# Reading a minibinder interface on 8-oxo-dGTP diphosphatase

The target is 8-oxo-dGTP diphosphatase from Gammaproteobacteria. The site considered here consists mostly of loops, bordered by a strand and the end of a helix.

Target sequence: MEQAVRVGVGVIIMYKDKILLGERIGAHGANTWATPGGHLEYGETIETCAKREVLEETGLNVVTVEKLGFTNDFFAQEQKHYVTLFVKATCDDHHAQVKEPDKCKHWRWFALDALPQPLFLPLTHFLAQHKL

Starting minibinder, 90 residues: MELTPEERRYFELVERAFYDPELAEAIERSEDPEVKAKRNVLEVNVYEISFQLLEEGLSPEEAEAVARKRIPRFLESAVKAVEKERARRR

A model of the two together, with the target as the first chain:
């Protein structure tokens, strides 16, 4: 059984006061809505991770990155523990691709007062503690 | 997913903008799993961009124009996969 604490990066992409969220499918967090993101790799800066993950998942090129905060999340059912670093980003375009259709059903833009449910747990926790 | 007549018109115009006969043939004839998988990726993204543009309220003609500006970015992964396969088969 894995006992490691892992570090993730969640990328809050804003365009015209809307946030980009994708509906997850497959494994961890399936059927919830999440930001683009993924594991922080060895030797990688948070900014590099954010740019890499957004490009890999959506095809968008991140232009700005601002560090926001973090959450500490224990997924009791999966027995996984993540510290998720959240950054705010803007991109050079707003038309996201679904580059990994086996992991993400679609990308959609949401107003902050009309978010979809359910949200991926780290995002739920982040929004409860922080204002965008 | 079944399209309404209006959505079908959008899809048809956007799909036409993304159609590349050489790429389509290369994917269809390929035996490389990475290349073959690109058919699904392209189909999903034609559908996705069509709905995004419809939600933005663009006319079908405006949607086609935006789609054409996105062609290099949307096709890049498939083009690279085909080029990689061709390099191995020289």
């Amino acid at each position: 059984m894995e006992q490691a604490v892992r570090v993730g990066v969640g990328v809050i992409i804003m365009y015209k006061d809307k946030i980009l969220l994708g509906e997850r499918i497959g494994a961890h967090g399936a059927n919830t809505w999440a930001t683009p993101g993924g594991h922080l790799e060895y030797g990688e800066t948070i900014e590099t991770c954010a740019k890499r993950e957004v490009l890999e998942e959506t095809g968008l090129n991140v232009v700005t990155v601002e560090k926001l905060g973090f959450t500490n999340d224990f997924f009791a059912q999966e027995q996984k523990h993540y510290v998720t670093l959240f950054v705010k980003a803007t991109c050079d375009d707003h038309h996201a691709q679904v580059k990994e259709p086996d992991k993400c059903k679609h990308w959609r833009w949401f107003a902050l007062d009309a978010l979809p449910q359910p949200l991926f747990l780290p995002l739920t926790h982040f929004l409860a503690q922080h204002k965008l | 997913m079944e399209l309404t007549p209006e959505e079908r018109r959008y899809f048809e115009l956007v799909e036409r903008a993304f159609y590349d006969p050489e790429l389509a043939e290369a994917i269809e004839r390929s035996e490389d799993p990475e290349v073959k998988a690109k058919r699904n990726v392209l189909e999903v993204n034609v559908y996705e961009i069509s709905f995004q543009l419809l939600e933005e309220g663009l006319s079908p003609e405006e949607a086609e124009a935006v789609a054409r500006k996105r062609i290099p970015r949307f096709l890049e992964s498939a083009v690279k996969a085909v080029e990689k396969e061709r390099a191995r088969r020289r």

Every structure and outcome here comes from prediction, and nothing has been measured at the bench. Each mutant carries one or more swaps in the best binder so far, called the parent sequence.

## The binder's third and fourth helices

Q: The starting design has no reliable placement on the target, so its contacts are unknown. What does E to P at position 48, in helix 3, do?

A: The modelled interface deteriorates, and the placement stays uncertain. Proline lacks a backbone NH and may disturb the helix.

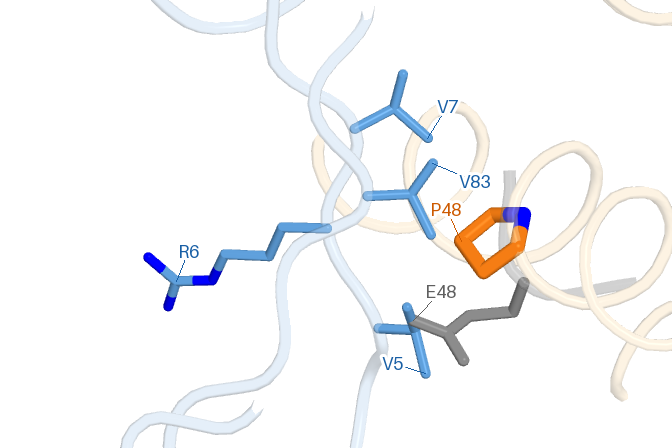
E to P at position 48 near target V5, R6, V7 and V83, with the parent overlaid on the mutant's pose, the old side chain gray, the new one orange and target residues blue. Each close-up shows one of several predicted models, with close polar atoms joined by dashes; only those that persist from model to model count as bonds in the text.

Q: What about E to H at position 56, further along that helix?

A: Again the modelled interface deteriorates. A negative charge is gone, but there are no dependable contacts to explain the result.

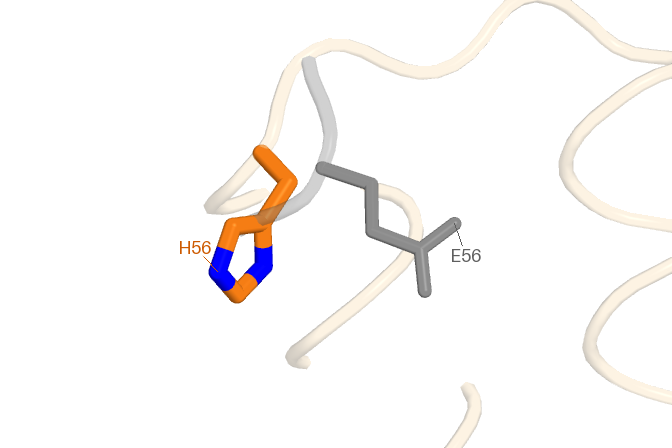
E to H at position 56, with the parent overlaid on the mutant's pose and no target residue close enough to draw.

Q: In helix 4, R to Q at position 70 removes a positive charge. How does this mutant fare?

A: Its modelled interface deteriorates, with no settled pose to suggest why.

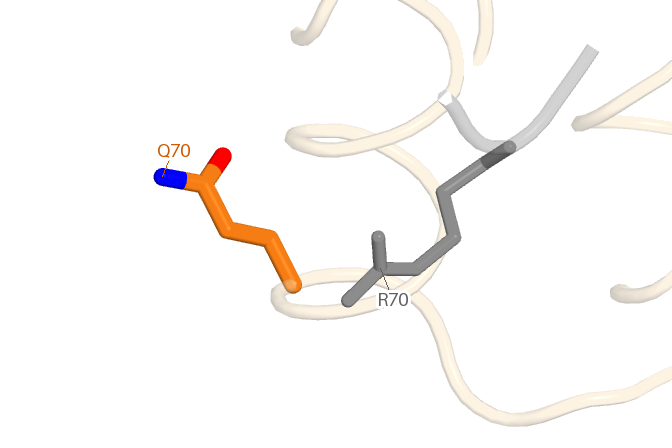
R to Q at position 70, with the parent overlaid on the mutant's pose and no target residue nearby.

Q: What follows from combining Q to N at position 52, L to Y at position 53 and R to Q at position 73?

A: The modelled interface deteriorates. Docking remains uncertain, and the three effects cannot be separated.

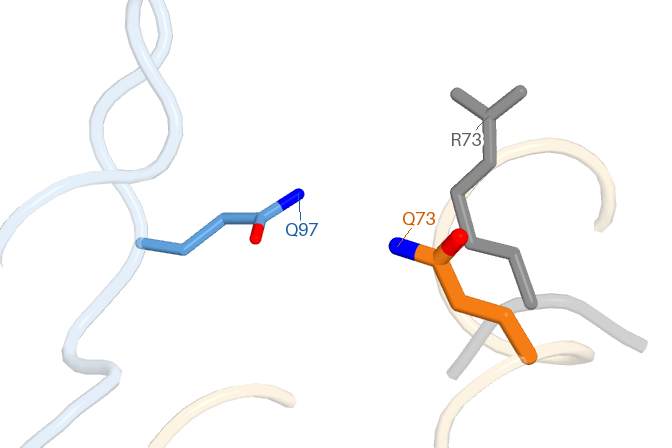
R to Q at position 73 near target Q97, with the parent overlaid on the mutant's pose.

Q: How does a hydrophobic swap, R to L at position 70, compare with the starting design?

A: Here too the modelled interface deteriorates, without a trustworthy pose to interpret.

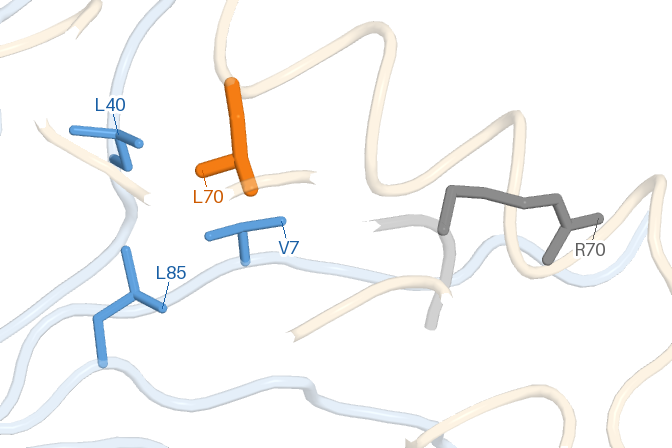
R to L at position 70 near target V7, L40 and L85, with the parent overlaid on the mutant's pose.

Q: E to N at position 48 trades an acid for a shorter, neutral amide. What happens?

A: The modelled interface improves greatly, and this mutant becomes the parent sequence. The binder now has a defined pose, in which its N48 hydrogen-bonds to the backbone of target A96 and W107 and rests against target V98 and H106. An amide can both donate and accept hydrogen bonds, which probably suits exposed backbone better than glutamate, an acceptor only, or proline.

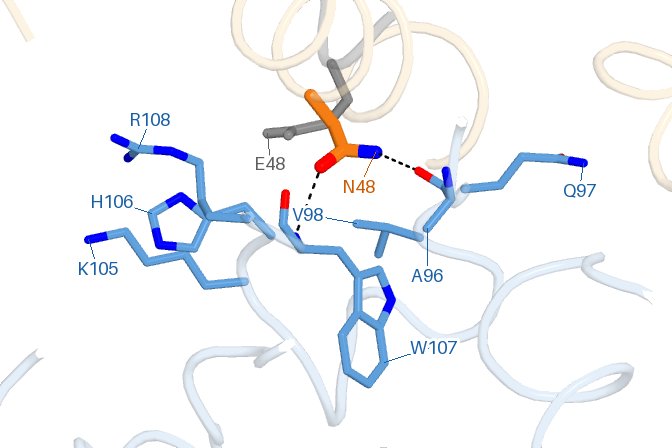
E to N at position 48 among target A96, V98, H106 and W107.

## Along the target's loop from D93 to P101

Q: Binder Y10 has no lasting contact. Binder N45 lies against target Q97 and V98 and bonds to the latter's backbone, while binder R73 forms a salt bridge with target D93 and bonds to the backbone of target G59. What comes of Y to F at position 10, N to L at position 45 and R to K at position 73?

A: The modelled interface deteriorates sharply, and the pose becomes unreliable. Leucine's side chain cannot hydrogen-bond and lysine has fewer donors than arginine, so either could contribute, but no swap is isolated.

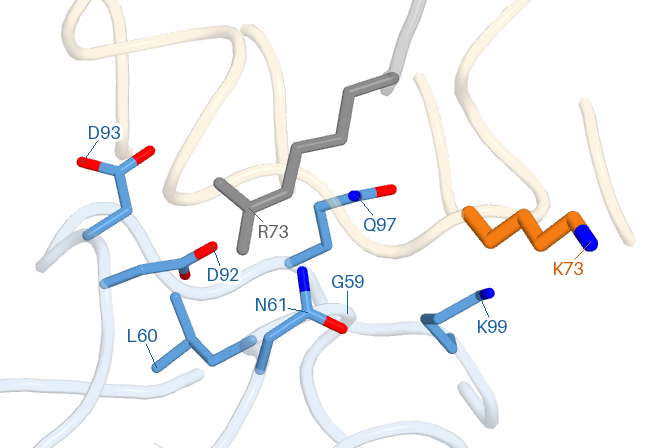
R to K at position 73 near target G59, L60 and D93, with the mutant overlaid on the parent's pose.

Q: Binder F74, in helix 4, leans on target Q97. What does F to W at position 74 do?

A: The modelled interface deteriorates. Tryptophan still meets target Q97, and binder V44 and V66 gain contact with target P101 and H95 respectively, but binder R73 loses its salt bridge to target D93. The larger ring may shift how the helix sits.

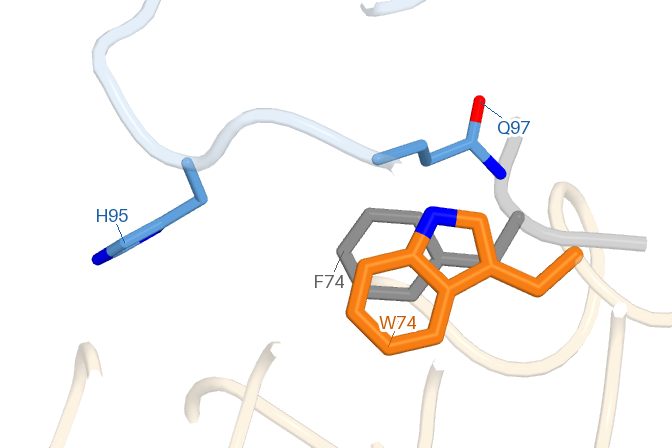
F to W at position 74 beside target H95 and Q97.

Q: Binder R70 also forms a salt bridge with target D93. What is the effect of R to V at position 70?

A: The modelled interface improves, and V70 joins N48 in the parent sequence. Valine only grazes target D93 and H95. Binder V66 gains contact with target H95 and binder F74 gains a backbone hydrogen bond with target Q97, while binder N45 and L53 stop touching target Q97 and H95 respectively. Perhaps a compact residue lets helix 4 settle against the loop, with binder R73 still pairing with the acid.

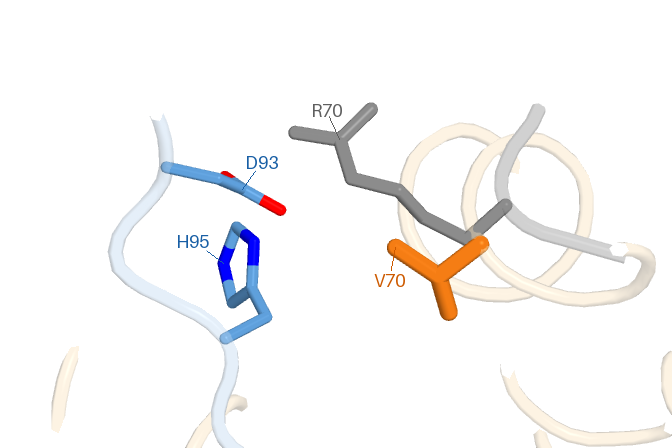
R to V at position 70 beside target D93 and H95.

Q: Binder N48 bonds to the backbone of target A96 and W107 and touches target V98, binder V70 brushes the loop, and binder S77 has no regular partner. What happens with N to Q at position 48, V to L at position 70 and S to D at position 77?

A: Together they make the modelled interface deteriorate. Binder Q48 keeps asparagine's contacts and also leans on target W107, binder L70 meets target H95, and binder D77 forms a salt bridge with target K99. Binder N45 regains target Q97, but the backbone hydrogen bonds linking binder Q52 to target W107 and binder F74 to target Q97 disappear. Those losses may outweigh the gains.

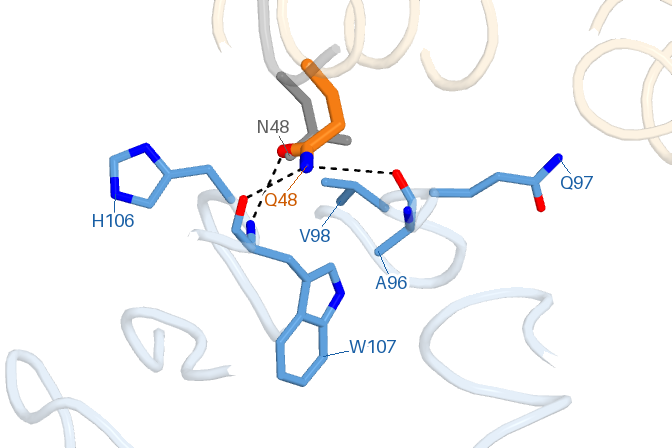
N to Q at position 48 among target A96, V98, H106 and W107.

Q: What does N to Q at position 48 do alone, replacing the amide that bridges target A96 and W107?

A: The modelled interface deteriorates severely, leaving no dependable pose. In this parent sequence, the extra methylene may push the amide out of register with the target backbone.

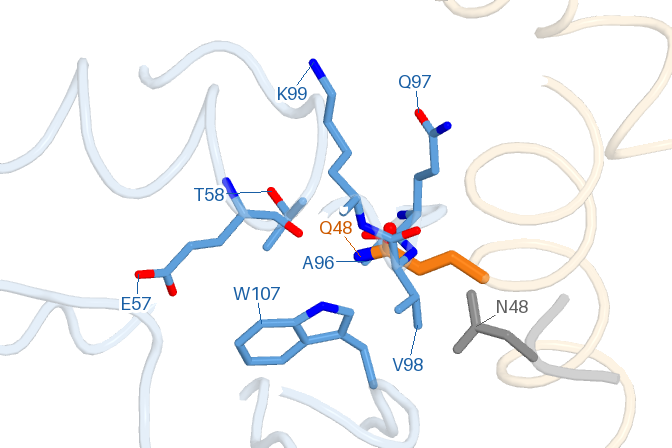
N to Q at position 48 near target A96, V98 and W107, with the mutant overlaid on the parent's pose.

Q: And V to L at position 70 alone, where valine skims target D93 and H95?

A: This modelled interface also deteriorates severely, and the placement is lost. Leucine may add bulk without arginine's flexibility or salt bridge. Both single mutants fare worse than the triple, hinting that binder D77 compensates there.

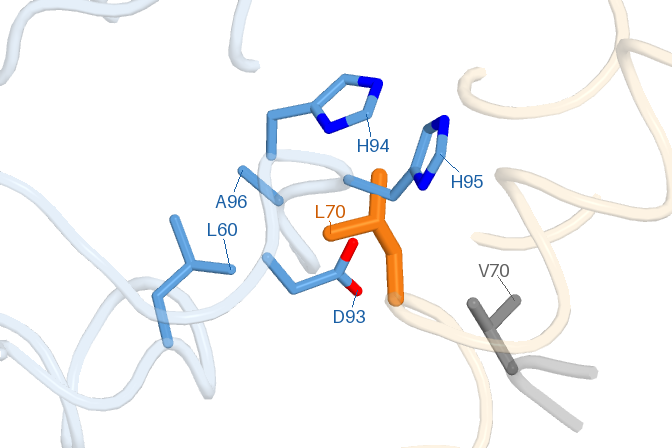
V to L at position 70 near target D93, H94 and H95, with the mutant overlaid on the parent's pose.

Q: Binder Q52 bonds to the backbone of target A96 and W107. Binder R73 bonds to that of target G59 and H95 and pairs with target D93, and binder F74 covers target A96 and Q97. What follows Q to L at position 52, R to K at position 73 and F to Y at position 74?

A: The modelled interface deteriorates greatly, with docking now uncertain. Lost hydrogen bonds to the target backbone are a plausible cause, though no single swap can be blamed.

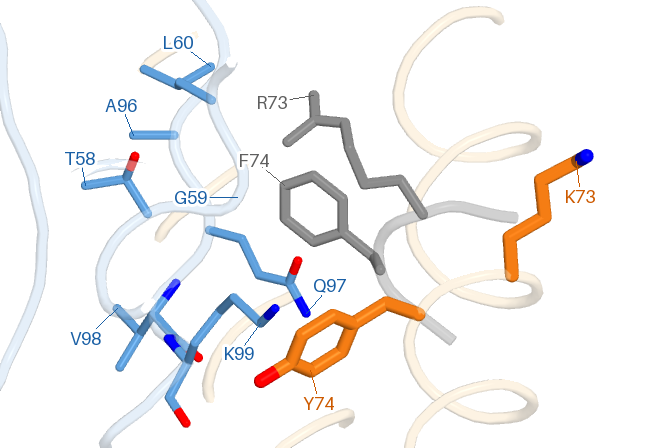
R to K at position 73 and F to Y at position 74 near target G59, A96 and Q97, with the mutant overlaid on the parent's pose.

Q: With valine at 70, binder F74 touches target A96 and Q97 and has a backbone hydrogen bond to the latter. How does F to W at position 74 fare in this setting?

A: The modelled interface deteriorates steeply, and this time no clear pose survives. A closer-fitting helix may leave less room for tryptophan.

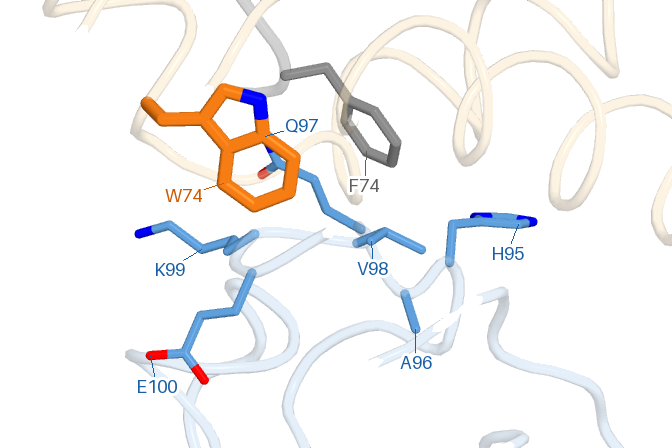
F to W at position 74 near target H95, A96 and Q97, with the mutant overlaid on the parent's pose.

Q: Binder N48 bridges target A96 and W107, binder E56 hydrogen-bonds to target H94 and H95, and binder V66 rests on target H95. What about N to M at position 48, E to Y at position 56 and V to K at position 66?

A: The modelled interface deteriorates drastically, and the binder cannot be placed reliably. Methionine cannot replace the amide's hydrogen bonds, but the two swaps beside the histidines could matter as much.

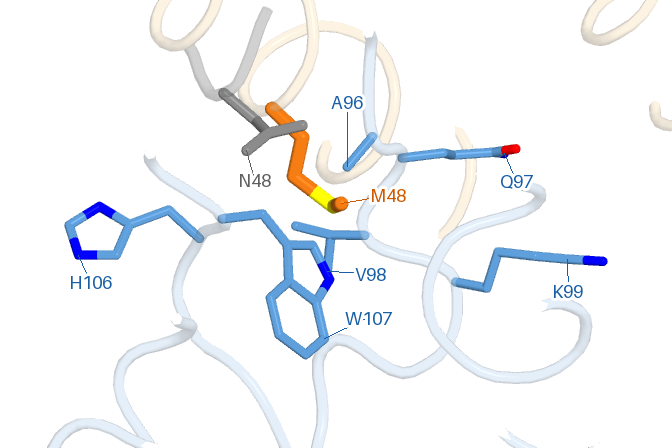
N to M at position 48 near target A96, V98 and W107, with the mutant overlaid on the parent's pose.

## Around target Q97, V98 and P101

Q: Binder V41, in helix 3, sits against target P101. What does V to F at position 41 bring?

A: The modelled interface deteriorates greatly, and the pose is in doubt. An aromatic ring is probably too large for this small hydrophobic contact.

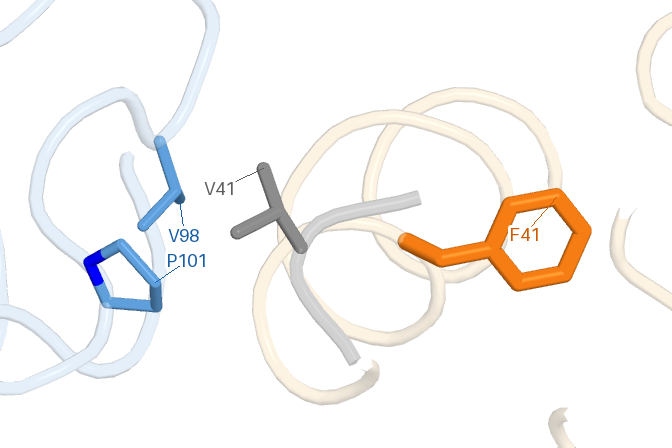
V to F at position 41 near target V98 and P101.

Q: Binder N45 touches target V98 and bonds to its backbone. What is the result of N to Q at position 45?

A: The modelled interface deteriorates sharply, with no firm placement left. The amide is retained, so its reach is the likely issue.

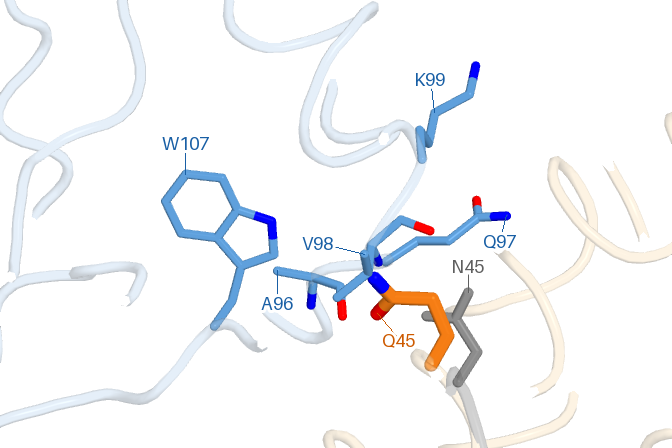
N to Q at position 45 near target Q97, V98 and K99, with the mutant overlaid on the parent's pose.

Q: Binder N48 contacts target A96, V98 and W107, whereas binder I71 and S77 have no persistent target partners. What comes of N to Q at position 48, I to A at position 71 and S to D at position 77?

A: The modelled interface improves, and all three swaps enter the parent sequence. Binder Q48 lies against target V98 and W107, keeping the backbone bond to W107 but not to A96. Binder D77 forms a salt bridge with target K99, while binder A71 has no lasting contact.

Elsewhere, binder Q52 moves its backbone bonding from target A96 and W107 to target H94 and leans on target H95. Binder E56 loses its bond to target H95, and binder N45 regains target Q97. Since glutamine alone is harmful, the salt bridge, the smaller residue at 71 or both may allow a seating that accommodates it.

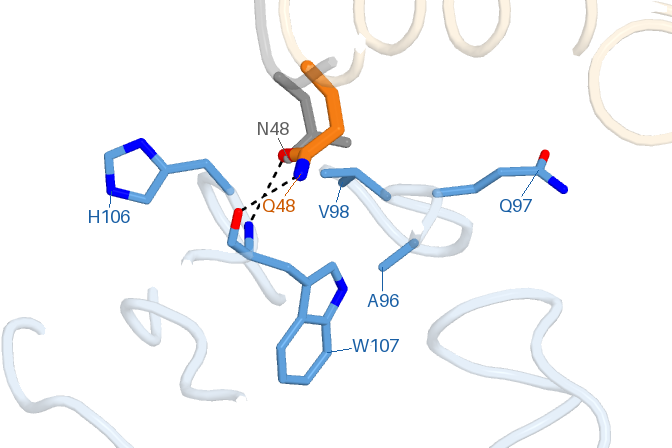
N to Q at position 48 among target A96, Q97, V98, H106 and W107.

Q: Binder F74 now rests against target H95 and Q97. What does F to H at position 74 do?

A: The modelled interface deteriorates heavily, and the pose is no longer dependable. A smaller, more polar ring probably covers this patch less well.

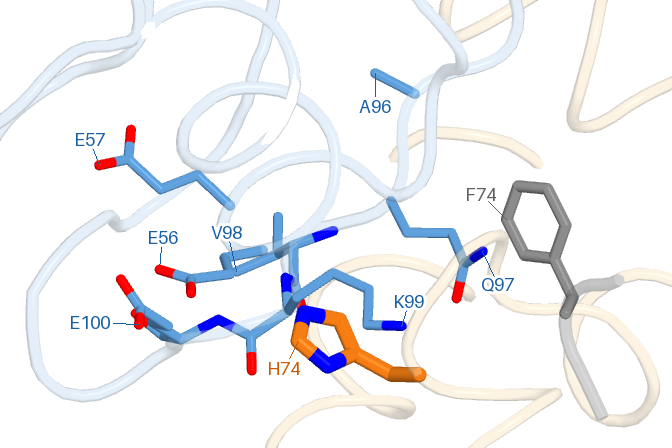
F to H at position 74 near target A96, Q97 and V98, with the mutant overlaid on the parent's pose.

## The whole interface

The best design overall carries Q48, V70, A71 and D77. Its modelled interface is confidently placed and improves greatly on the start.

Its sequence: MELTPEERRYFELVERAFYDPELAEAIERSEDPEVKAKRNVLEVNVYQISFQLLEEGLSPEEAEAVARKVAPRFLEDAVKAVEKERARRR

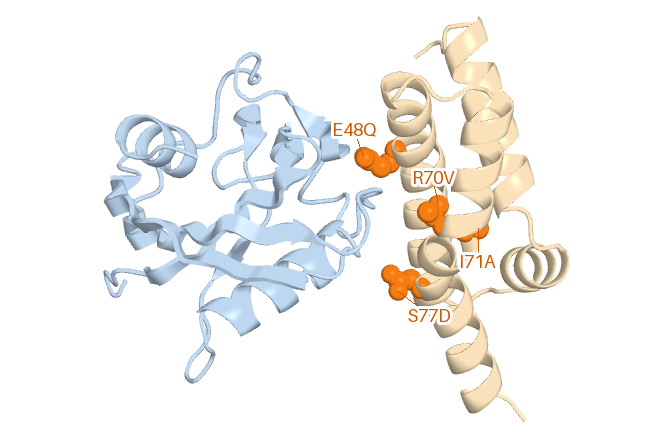
The whole complex, with the target pale blue, the binder pale orange and side chains that differ from the start as orange spheres.

The predictions favor two helices lying along the target's loop from D93 to P101, with neutral amides reaching for exposed backbone. On binder helix 3, N45, Q48 and Q52 bond to the backbone of target V98, W107 and H94 respectively. Position 48 gives the clearest lesson: asparagine brings a large gain over glutamate, while glutamine is favored only alongside binder A71 and D77. Binder V41, V44 and I49 add aliphatic contacts with target P101, V98 and H95, and binder E56 hydrogen-bonds to target H94.

On binder helix 4, the predictions favor valines at 66 and 70 against target H95, and phenylalanine at 74 over target H95 and Q97. Arginine at 73 and aspartate at 77 complement target D93 and K99, although neither position is varied alone. They disfavor glutamate or proline at 48, phenylalanine at 41, glutamine at 45, leucine at 70, and tryptophan or histidine at 74. Side-chain length appears to matter here as much as chemical class, so even a conservative swap needs judging together with its neighbors.